# Substitutions in a minibinder against an acyl-CoA dehydrogenase domain protein

The target is an acyl-CoA dehydrogenase C-terminal domain-containing protein from Acinetobacter baumannii.

Target sequence: QSNEVLKPYLEKLAELKQQWLSLTKSIADKAKHSPEEIGAASVDYLYFSSYVVFAYLCARMAQVAHEKLESGTQEEAFYKAKLTTAKFFYQKLLHRTQSHAASIESGAESVMELDQDAFAF

Starting binder sequence: DDDFDDDVEELLEILDIQVEFFTILLERYAKNGDGDDPDNKRKVRIIENDIAQISLLKDALKKIDEEES

Folding the sequences together gives this model.
Amino acid sequence: QSNEVLKPYLEKLAELKQQWLSLTKSIADKAKHSPEEIGAASVDYLYFSSYVVFAYLCARMAQVAHEKLESGTQEEAFYKAKLTTAKFFYQKLLHRTQSHAASIESGAESVMELDQDAFAF
Amino acid sequence: DDDFDDDVEELLEILDIQVEFFTILLERYAKNGDGDDPDNKRKVRIIENDIAQISLLKDALKKIDEEES
């Protein structure tokens, strides 16, 4: 059925949304003690957030493409490419969220130490 | 029936929190730091671009939400 095409995307999206909420709360809690925690996490947090939004958009795109192909469209190649794009995103790109999450969870310690010591070789 | 019920609102709420975080950073480097320091100016520009990227993500989500109604 149509839900079988979307089911793995929806399951992964739900997982990432919960992770995103958890990371957001972690940053907020750390920022209460040290605002530098926002800076240390900021780039990776932006990337993680972007991947979650793109995952949502890709899942919606896949839903539309699947419905169009089932109902019969003159633009089969266009909608098949959309399905391939969503599959590629979920299978190949979305794993990057785990690297960003790990960087967010590491906190500000090494960044602050580098700035203070001004290490140069 | 829409399997994506409430997802847009939830995503927008989290993005708004992210904007709040970046605004705190922006104020730190724009108001409380050395305004003439080139490193602070670079950080301010980067943060402004990051907030603009968040706006683009929000616009994309709102466009899909509008198409559903």

All structures and effects on binding described here are computed predictions, not measurements.

## Round 1: F4V/D7V

Both substitutions lie early in the binder's first helix. Phe4 rests against target Leu10, Tyr56, Ala59, Arg60 and Gln63, while binder Asp7 touches target Tyr56 and forms a salt bridge with target Lys17.

F4V/D7V is expected to weaken the complex, so the starting design remains the template. The variant cannot be placed on the target with confidence. Valine is short and a mediocre helix former, so either change could be responsible.

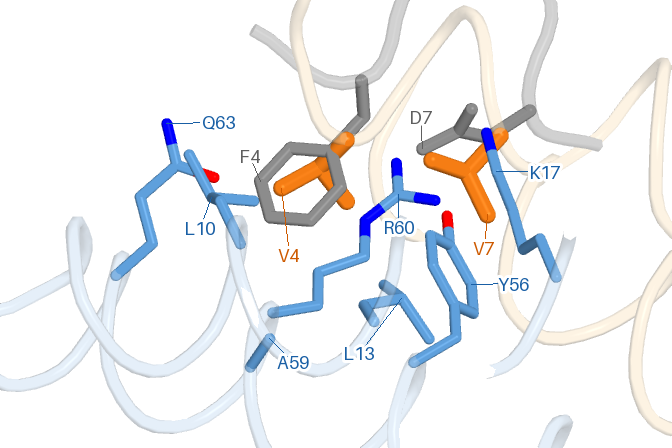
F4V/D7V near target Leu10, Lys17, Tyr56 and Arg60, with old side chains in gray, new ones in orange and target residues in blue. Throughout, dashed lines are the polar contacts of just the one model drawn; the text follows the consensus of the predictions, so the two can differ.

## Round 2: I46T/E68H

In the binder's second helix, Ile46 has no persistent contact with the target, and Glu68 lies against target Arg60 in a salt bridge.

Under I46T/E68H, the interface is predicted to become stronger, and the pair enters the template. Binder Thr46 makes no lasting contact either, and His68 stays against target Arg60 without the salt bridge. That ion pair seems dispensable, but the contacts neither explain the gain nor show which substitution supplies it.

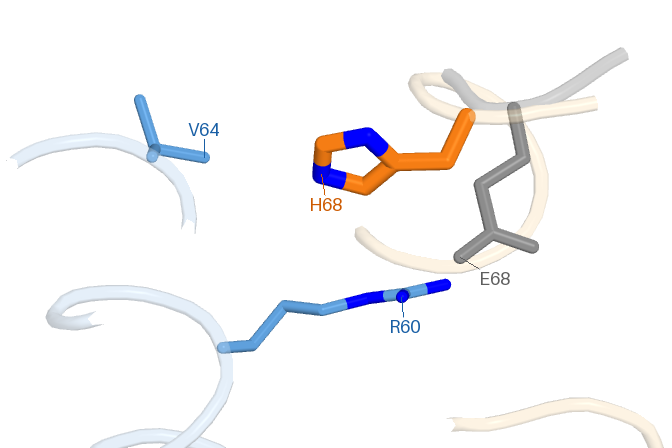
E68H beside target Arg60 and Val64.

## Round 3: E10R

Glu10, on the binder's first helix, lies along target Lys17 and pairs with its charge.

Against the template, E10R is modelled as weaker and is dropped. No reliable bound arrangement emerges. Reversing the charge probably turns an attraction to the lysine into a repulsion.

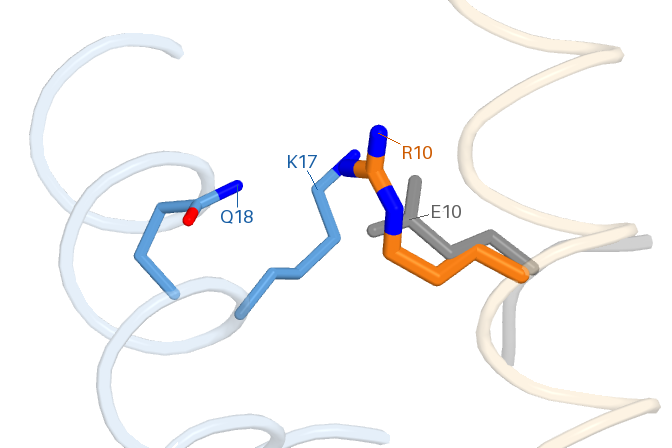
E10R, overlaid on the earlier design's pose, with target Lys17 and Gln18.

## Round 4: L15I

Binder Leu15, midway along the first helix, sits against target Trp20.

This substitution is expected to weaken the complex greatly, and the template keeps its leucine. The variant's position on the target is uncertain. Isoleucine is just as large and hydrophobic but branches closer to the backbone, which suggests that the fit beside the tryptophan depends on shape.

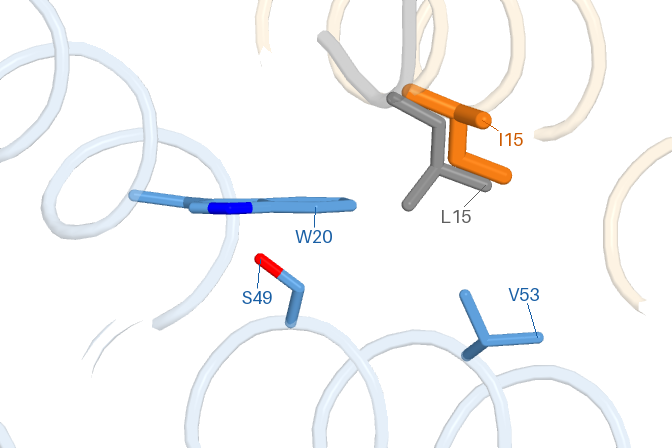
L15I with target Trp20, Ser49 and Val53.

## Round 5: I17W/I24V

Farther along the binder's first helix, Ile17 contacts target Thr24, and binder Ile24 contacts target Ile38.

Under I17W/I24V, the predicted interface becomes much weaker, so neither is kept. There is no trustworthy complex to inspect. Tryptophan may crowd the threonine, or valine may fall short of the target's isoleucine.

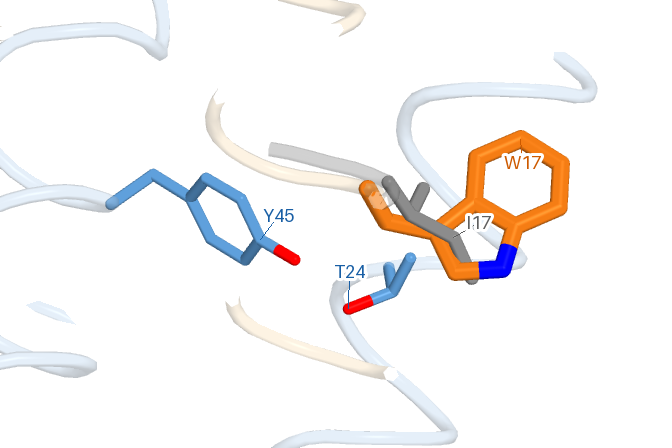
I17W with target Thr24 and Tyr45.

## Round 6: Q53M/A60E

These second-helix positions are peripheral: binder Gln53 only grazes target Leu46, and binder Ala60 grazes target Leu57.

Compared with the template, Q53M/A60E is predicted to bind far more weakly and is discarded. Its placement is unresolved, and such faint original contacts do not explain the loss. A charge beside the target's leucine could be costly, but the methionine cannot be ruled out.

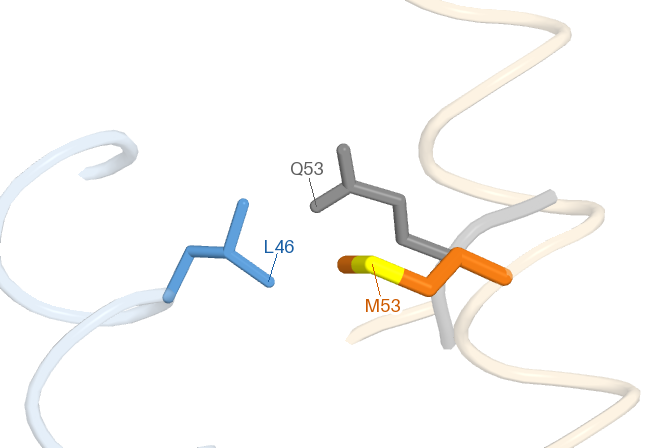
Q53M beside target Leu46.

## Round 7: F4Q/Q53M

Binder Phe4 occupies the patch formed by target Leu10, Tyr56, Ala59, Arg60 and Gln63, and binder Gln53 brushes target Leu46.

F4Q/Q53M is expected to weaken the complex severely, and the template stands. The variant has no dependable docked position. A polar amide is probably a poor replacement for the ring in this largely nonpolar patch. Still, Q53M appears in both this round and the previous one, so it may share the blame.

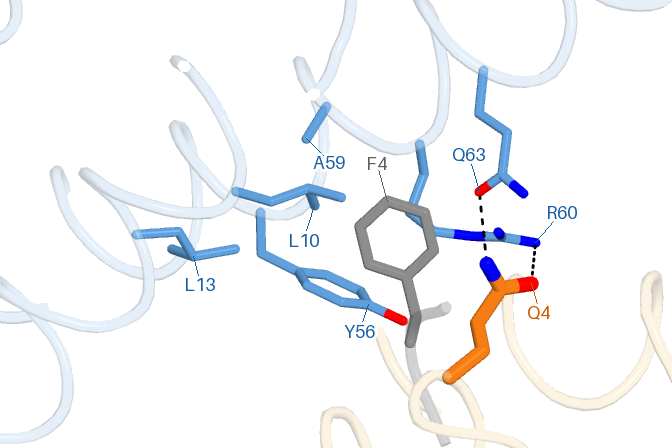
F4Q among target Leu10, Leu13, Tyr56, Ala59, Arg60 and Gln63.

## Round 8: F21S/L25N

Late in the binder's first helix, Phe21 spans target Thr24, Ile27, Ala28, Ile38 and Tyr45. One turn on, binder Leu25 covers target Ile38 and Gly39.

With F21S/L25N, the interface is predicted to become weaker, and the pair is rejected. Binder Ser21 only skims target Ala28 and Ile38, while Asn25 retains Ile38 alone. Binder Ile14 picks up target Thr24, but binder Gln18 loses target Leu46, binder Ile24 loses target Ile38, and the salt bridge from binder Arg28 to target Glu36 disappears. Together, the smaller polar residues seem to uncover a hydrophobic surface and loosen their neighbors.

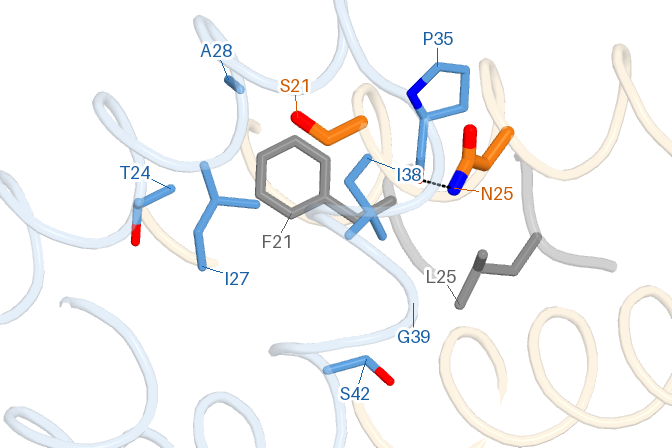
F21S/L25N with target Thr24, Ile27, Ala28, Ile38 and Gly39.

## Round 9: Q18I/I24F

Binder Gln18, in the middle of the first helix, lies against target Tyr45 and Leu46 and hydrogen-bonds to target Ser49. Binder Ile24 touches target Ile38.

Relative to the template, Q18I/I24F is modelled as much weaker and is set aside. No convincing binding mode is found. Isoleucine cannot hydrogen-bond to the serine through its side chain, a plausible cost, though the bulkier ring at binder position 24 may also interfere.

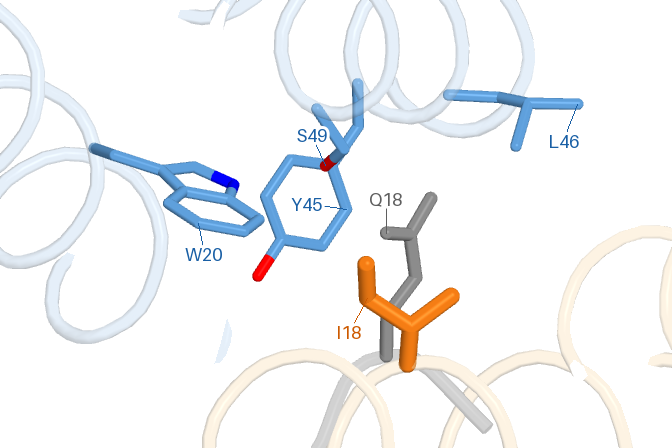
Q18I, overlaid on the earlier design's pose, with target Trp20, Tyr45, Leu46 and Ser49.

## Round 10: Q18E

Here binder Gln18 changes alone, at its site against target Tyr45, Leu46 and Ser49.

Q18E is expected to strengthen the complex greatly and joins the template. Binder Glu18 keeps the same neighbors and the hydrogen bond to target Ser49, so the contacts alone do not account for the gain. A carboxylate may accept the serine's hydrogen bond more strongly than an amide does, while preserving almost the same shape.

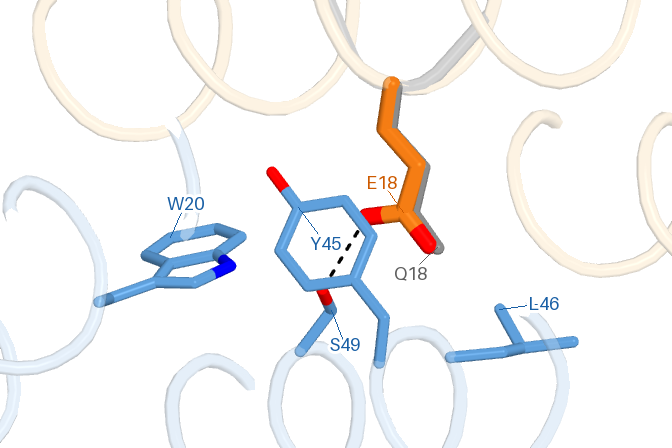
Q18E with target Trp20, Tyr45, Leu46 and Ser49.

## Round 11: L15Y/I54L

Binder Leu15 meets target Trp20, and binder Ile54, on the second helix, meets target Leu46.

Under L15Y/I54L, the computed interface becomes far weaker, and the template is unchanged. The variant's docking is uncertain. Tyrosine may be too bulky beside the tryptophan, consistent with the shape sensitivity suggested by L15I, but I54L is not tested separately.

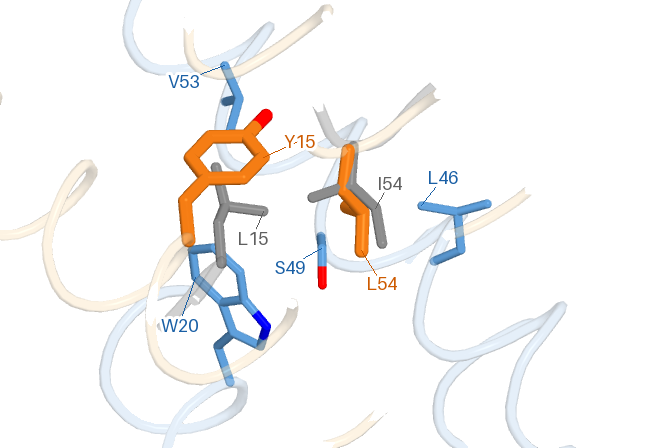
L15Y/I54L with target Trp20, Leu46, Ser49 and Val53.

## Round 12: F4L/D7M

Binder Phe4 still contacts target Leu10, Tyr56, Ala59, Arg60 and Gln63. Binder Asp7 touches target Tyr56 and forms a salt bridge with target Lys17.

Against the template, F4L/D7M is predicted to be stronger, and both are carried forward. Binder Leu4 keeps the ring's partners and adds a backbone hydrogen bond to target Tyr56. Binder Met7 gives up the salt bridge but reaches target Leu13 as well as Tyr56. Both side chains suit a helix and extend farther than the valines of round 1, so together they probably fill this nonpolar patch better.

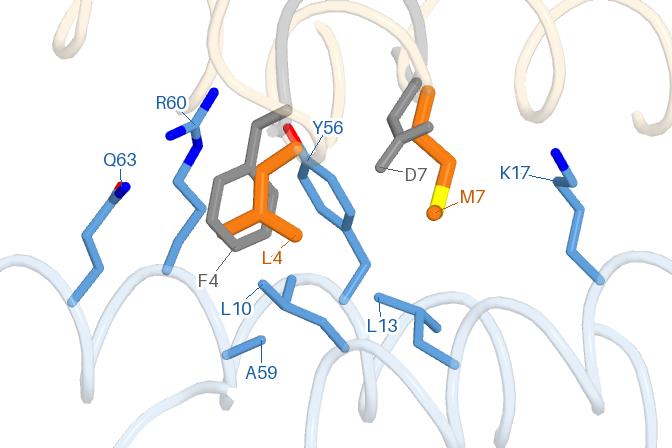
F4L/D7M among target Leu10, Leu13, Lys17, Tyr56 and Arg60.

## Round 13: Q53F

In the current template, binder Gln53 rests on target Leu46 and hydrogen-bonds to target Ser50.

Q53F is expected to leave the complex about as strong as before and is not adopted. Binder Phe53 contacts both target residues without the hydrogen bond, and binder Leu57 loses touch with target Ser50. The added nonpolar surface may roughly offset these losses.

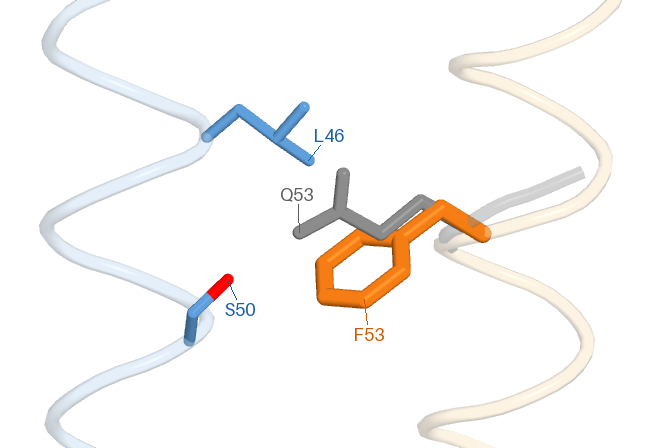
Q53F with target Leu46 and Ser50.

## Round 14: I17E/Q53F

Binder Ile17 lies against target Thr24, while binder Gln53 again starts from its contacts with target Leu46 and Ser50.

Under I17E/Q53F, the interface is predicted to become much weaker, so the pair is dropped. Binder Glu17 still touches target Thr24 and binder Phe53 keeps the partners it had before, but binder Leu11 loses target Lys17. Since Q53F alone is roughly neutral, I17E is the likely cause. Partly burying a charge where isoleucine sat may be expensive.

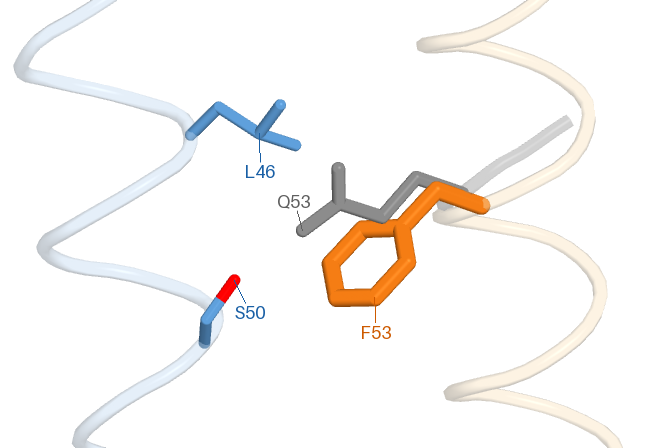
Q53F, one of this round's substitutions, beside target Leu46 and Ser50.

## Round 15: D3P/D5H

At the start of the binder's first helix, Asp3 touches target Leu10, and Asp5 forms a salt bridge with target Arg60.

Compared with the template, D3P/D5H is modelled as stronger, and both substitutions are kept. Binder Pro3 remains against target Leu10, His5 only brushes target Tyr56 and Arg60, and binder Leu4 gains target Leu6. Proline fits well in a helix's first turn and is a more natural neighbor for leucine than aspartate is. That could explain the gain, although the histidine's share is unknown.

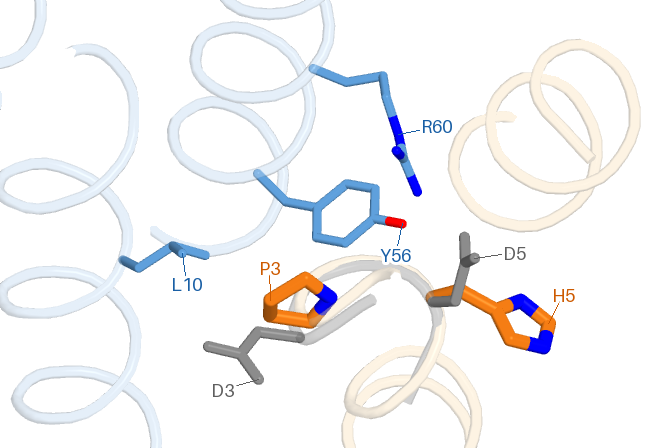
D3P/D5H with target Leu10, Tyr56 and Arg60.

## Round 16: M7V

Binder Met7 stretches between target Leu13 and Tyr56.

M7V is expected to weaken the complex substantially, so methionine stays. Binder Val7 retains target Tyr56 but no longer reaches Leu13, and binder Leu4 loses its backbone hydrogen bond to that tyrosine. Hydrophobicity alone appears insufficient here, with length and helical preference likely to matter too. This also fits round 1.

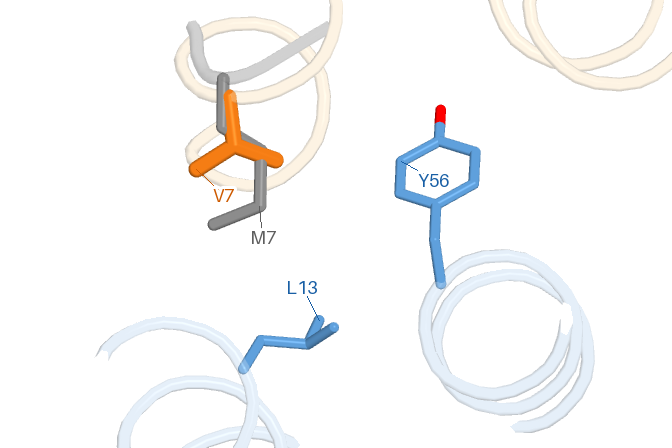
M7V with target Leu13 and Tyr56.

## Round 17: F21I/I64D

Binder Phe21 covers target Thr24, Ile27, Ala28, Ile38 and Tyr45. Near the end of the second helix, binder Ile64 contacts target Tyr56, Leu57 and Arg60.

Under F21I/I64D, the predicted interface is neither clearly stronger nor weaker, and the template is retained. Binder Ile21 keeps only target Ile27 and Ala28, while binder Asp64 loses target Tyr56 but forms a salt bridge with Arg60. Binder Phe22 gains target Tyr45, binder Ile24 shifts from target Ile38 to Ala31, and binder Leu25 loses target Gly39. Repacking and the new ion pair may compensate for the missing ring.

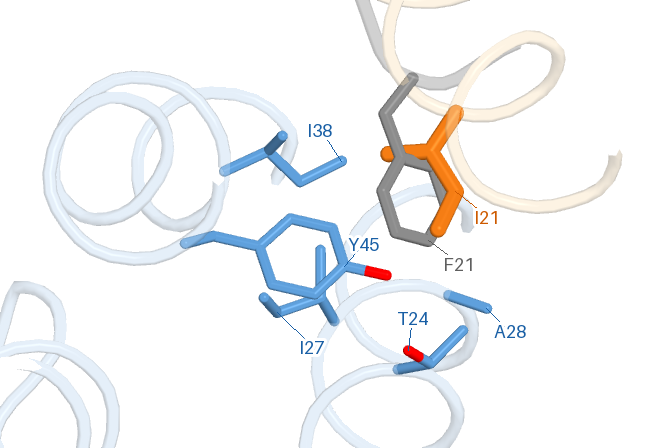
F21I with target Thr24, Ile27, Ala28, Ile38 and Tyr45.

## Round 18: L4V/H68I

Binder Leu4 contacts target Leu6, Leu10, Tyr56, Ala59 and Arg60, with its backbone hydrogen-bonded to the tyrosine. Binder His68 lies against target Arg60 and Val64.

Relative to the template, L4V/H68I is predicted to be far weaker and is rejected. Binder Ile68 keeps the histidine's partners, whereas binder Val4 loses target Leu6, Ala59 and the hydrogen bond. This points toward valine underfilling the site, though H68I could contribute.

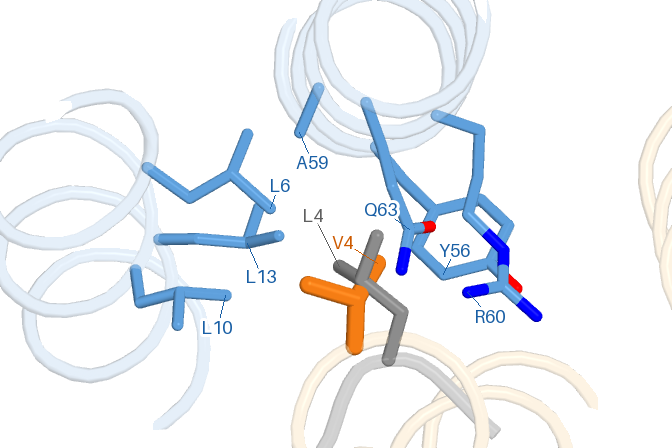
L4V among target Leu6, Leu10, Tyr56, Ala59 and Arg60.

## Round 19: F22W

Binder Phe22, on the first helix, rests against target Ser42.

F22W is expected to weaken the complex and is not kept. Binder Trp22 touches the same serine and finds no new partner. The contacts leave the loss unexplained, though the larger ring may fit less comfortably.

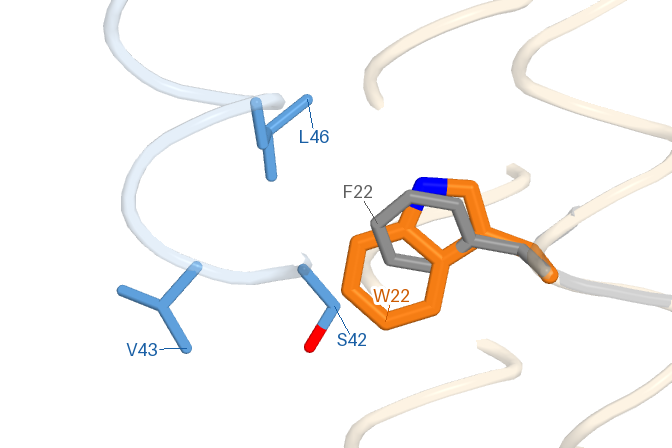
F22W with target Ser42, Val43 and Leu46.

## The resulting design

The best design is the template from round 15, carrying D3P/F4L/D5H/D7M/Q18E/I46T/E68H. Its modelled interface is confident, and it is predicted to bind much more strongly than the starting design.

Final binder sequence: DDPLHDMVEELLEILDIEVEFFTILLERYAKNGDGDDPDNKRKVRTIENDIAQISLLKDALKKIDEEHS

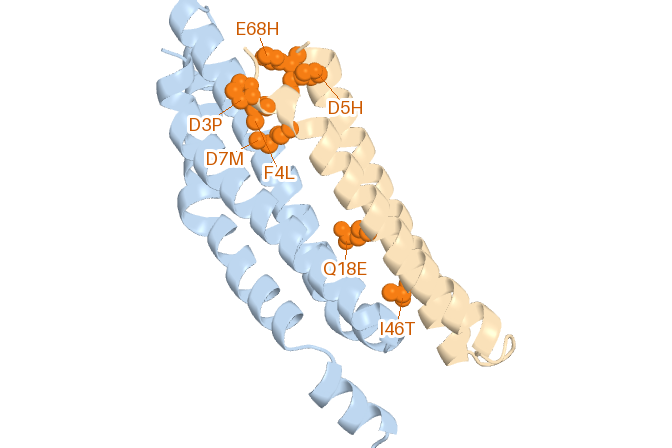
The whole final complex, with the target in pale blue, the binder in pale orange and side chains that differ from the start as orange spheres.

## What this target wants from a binder

The predictions favor a first helix that lays well-fitted hydrophobic side chains along the target. Binder Leu4 and Met7 cover the patch around target Leu10, Leu13 and Tyr56, with Pro3 at its edge. Binder Leu11 and Leu15 meet target Trp20, and binder Ile17 meets target Thr24. Binder Phe21 and Leu25 cover the region around target Ile38, although isoleucine at position 21 is tolerated alongside I64D. On the second helix, binder Ile54, Leu57 and Leu61 add nonpolar contacts along target Leu46, Val53 and Tyr56.

Among polar contacts, the predictions favor glutamate at binder position 18, facing target Ser49, and an acid at binder position 10, facing target Lys17. The salt bridges from binder positions 5, 7 and 68 appear replaceable, and binder Asp2 and Asp65 pair with target Arg60 in the final model.

The clearest substitutions to avoid in the binder are arginine at 10, isoleucine at 15, valine at 7, tryptophan at 22 and, by inference, glutamate at 17. Valine or glutamine at 4 and small polar residues at 21 and 25 also look unfavorable, though that evidence comes only from paired substitutions.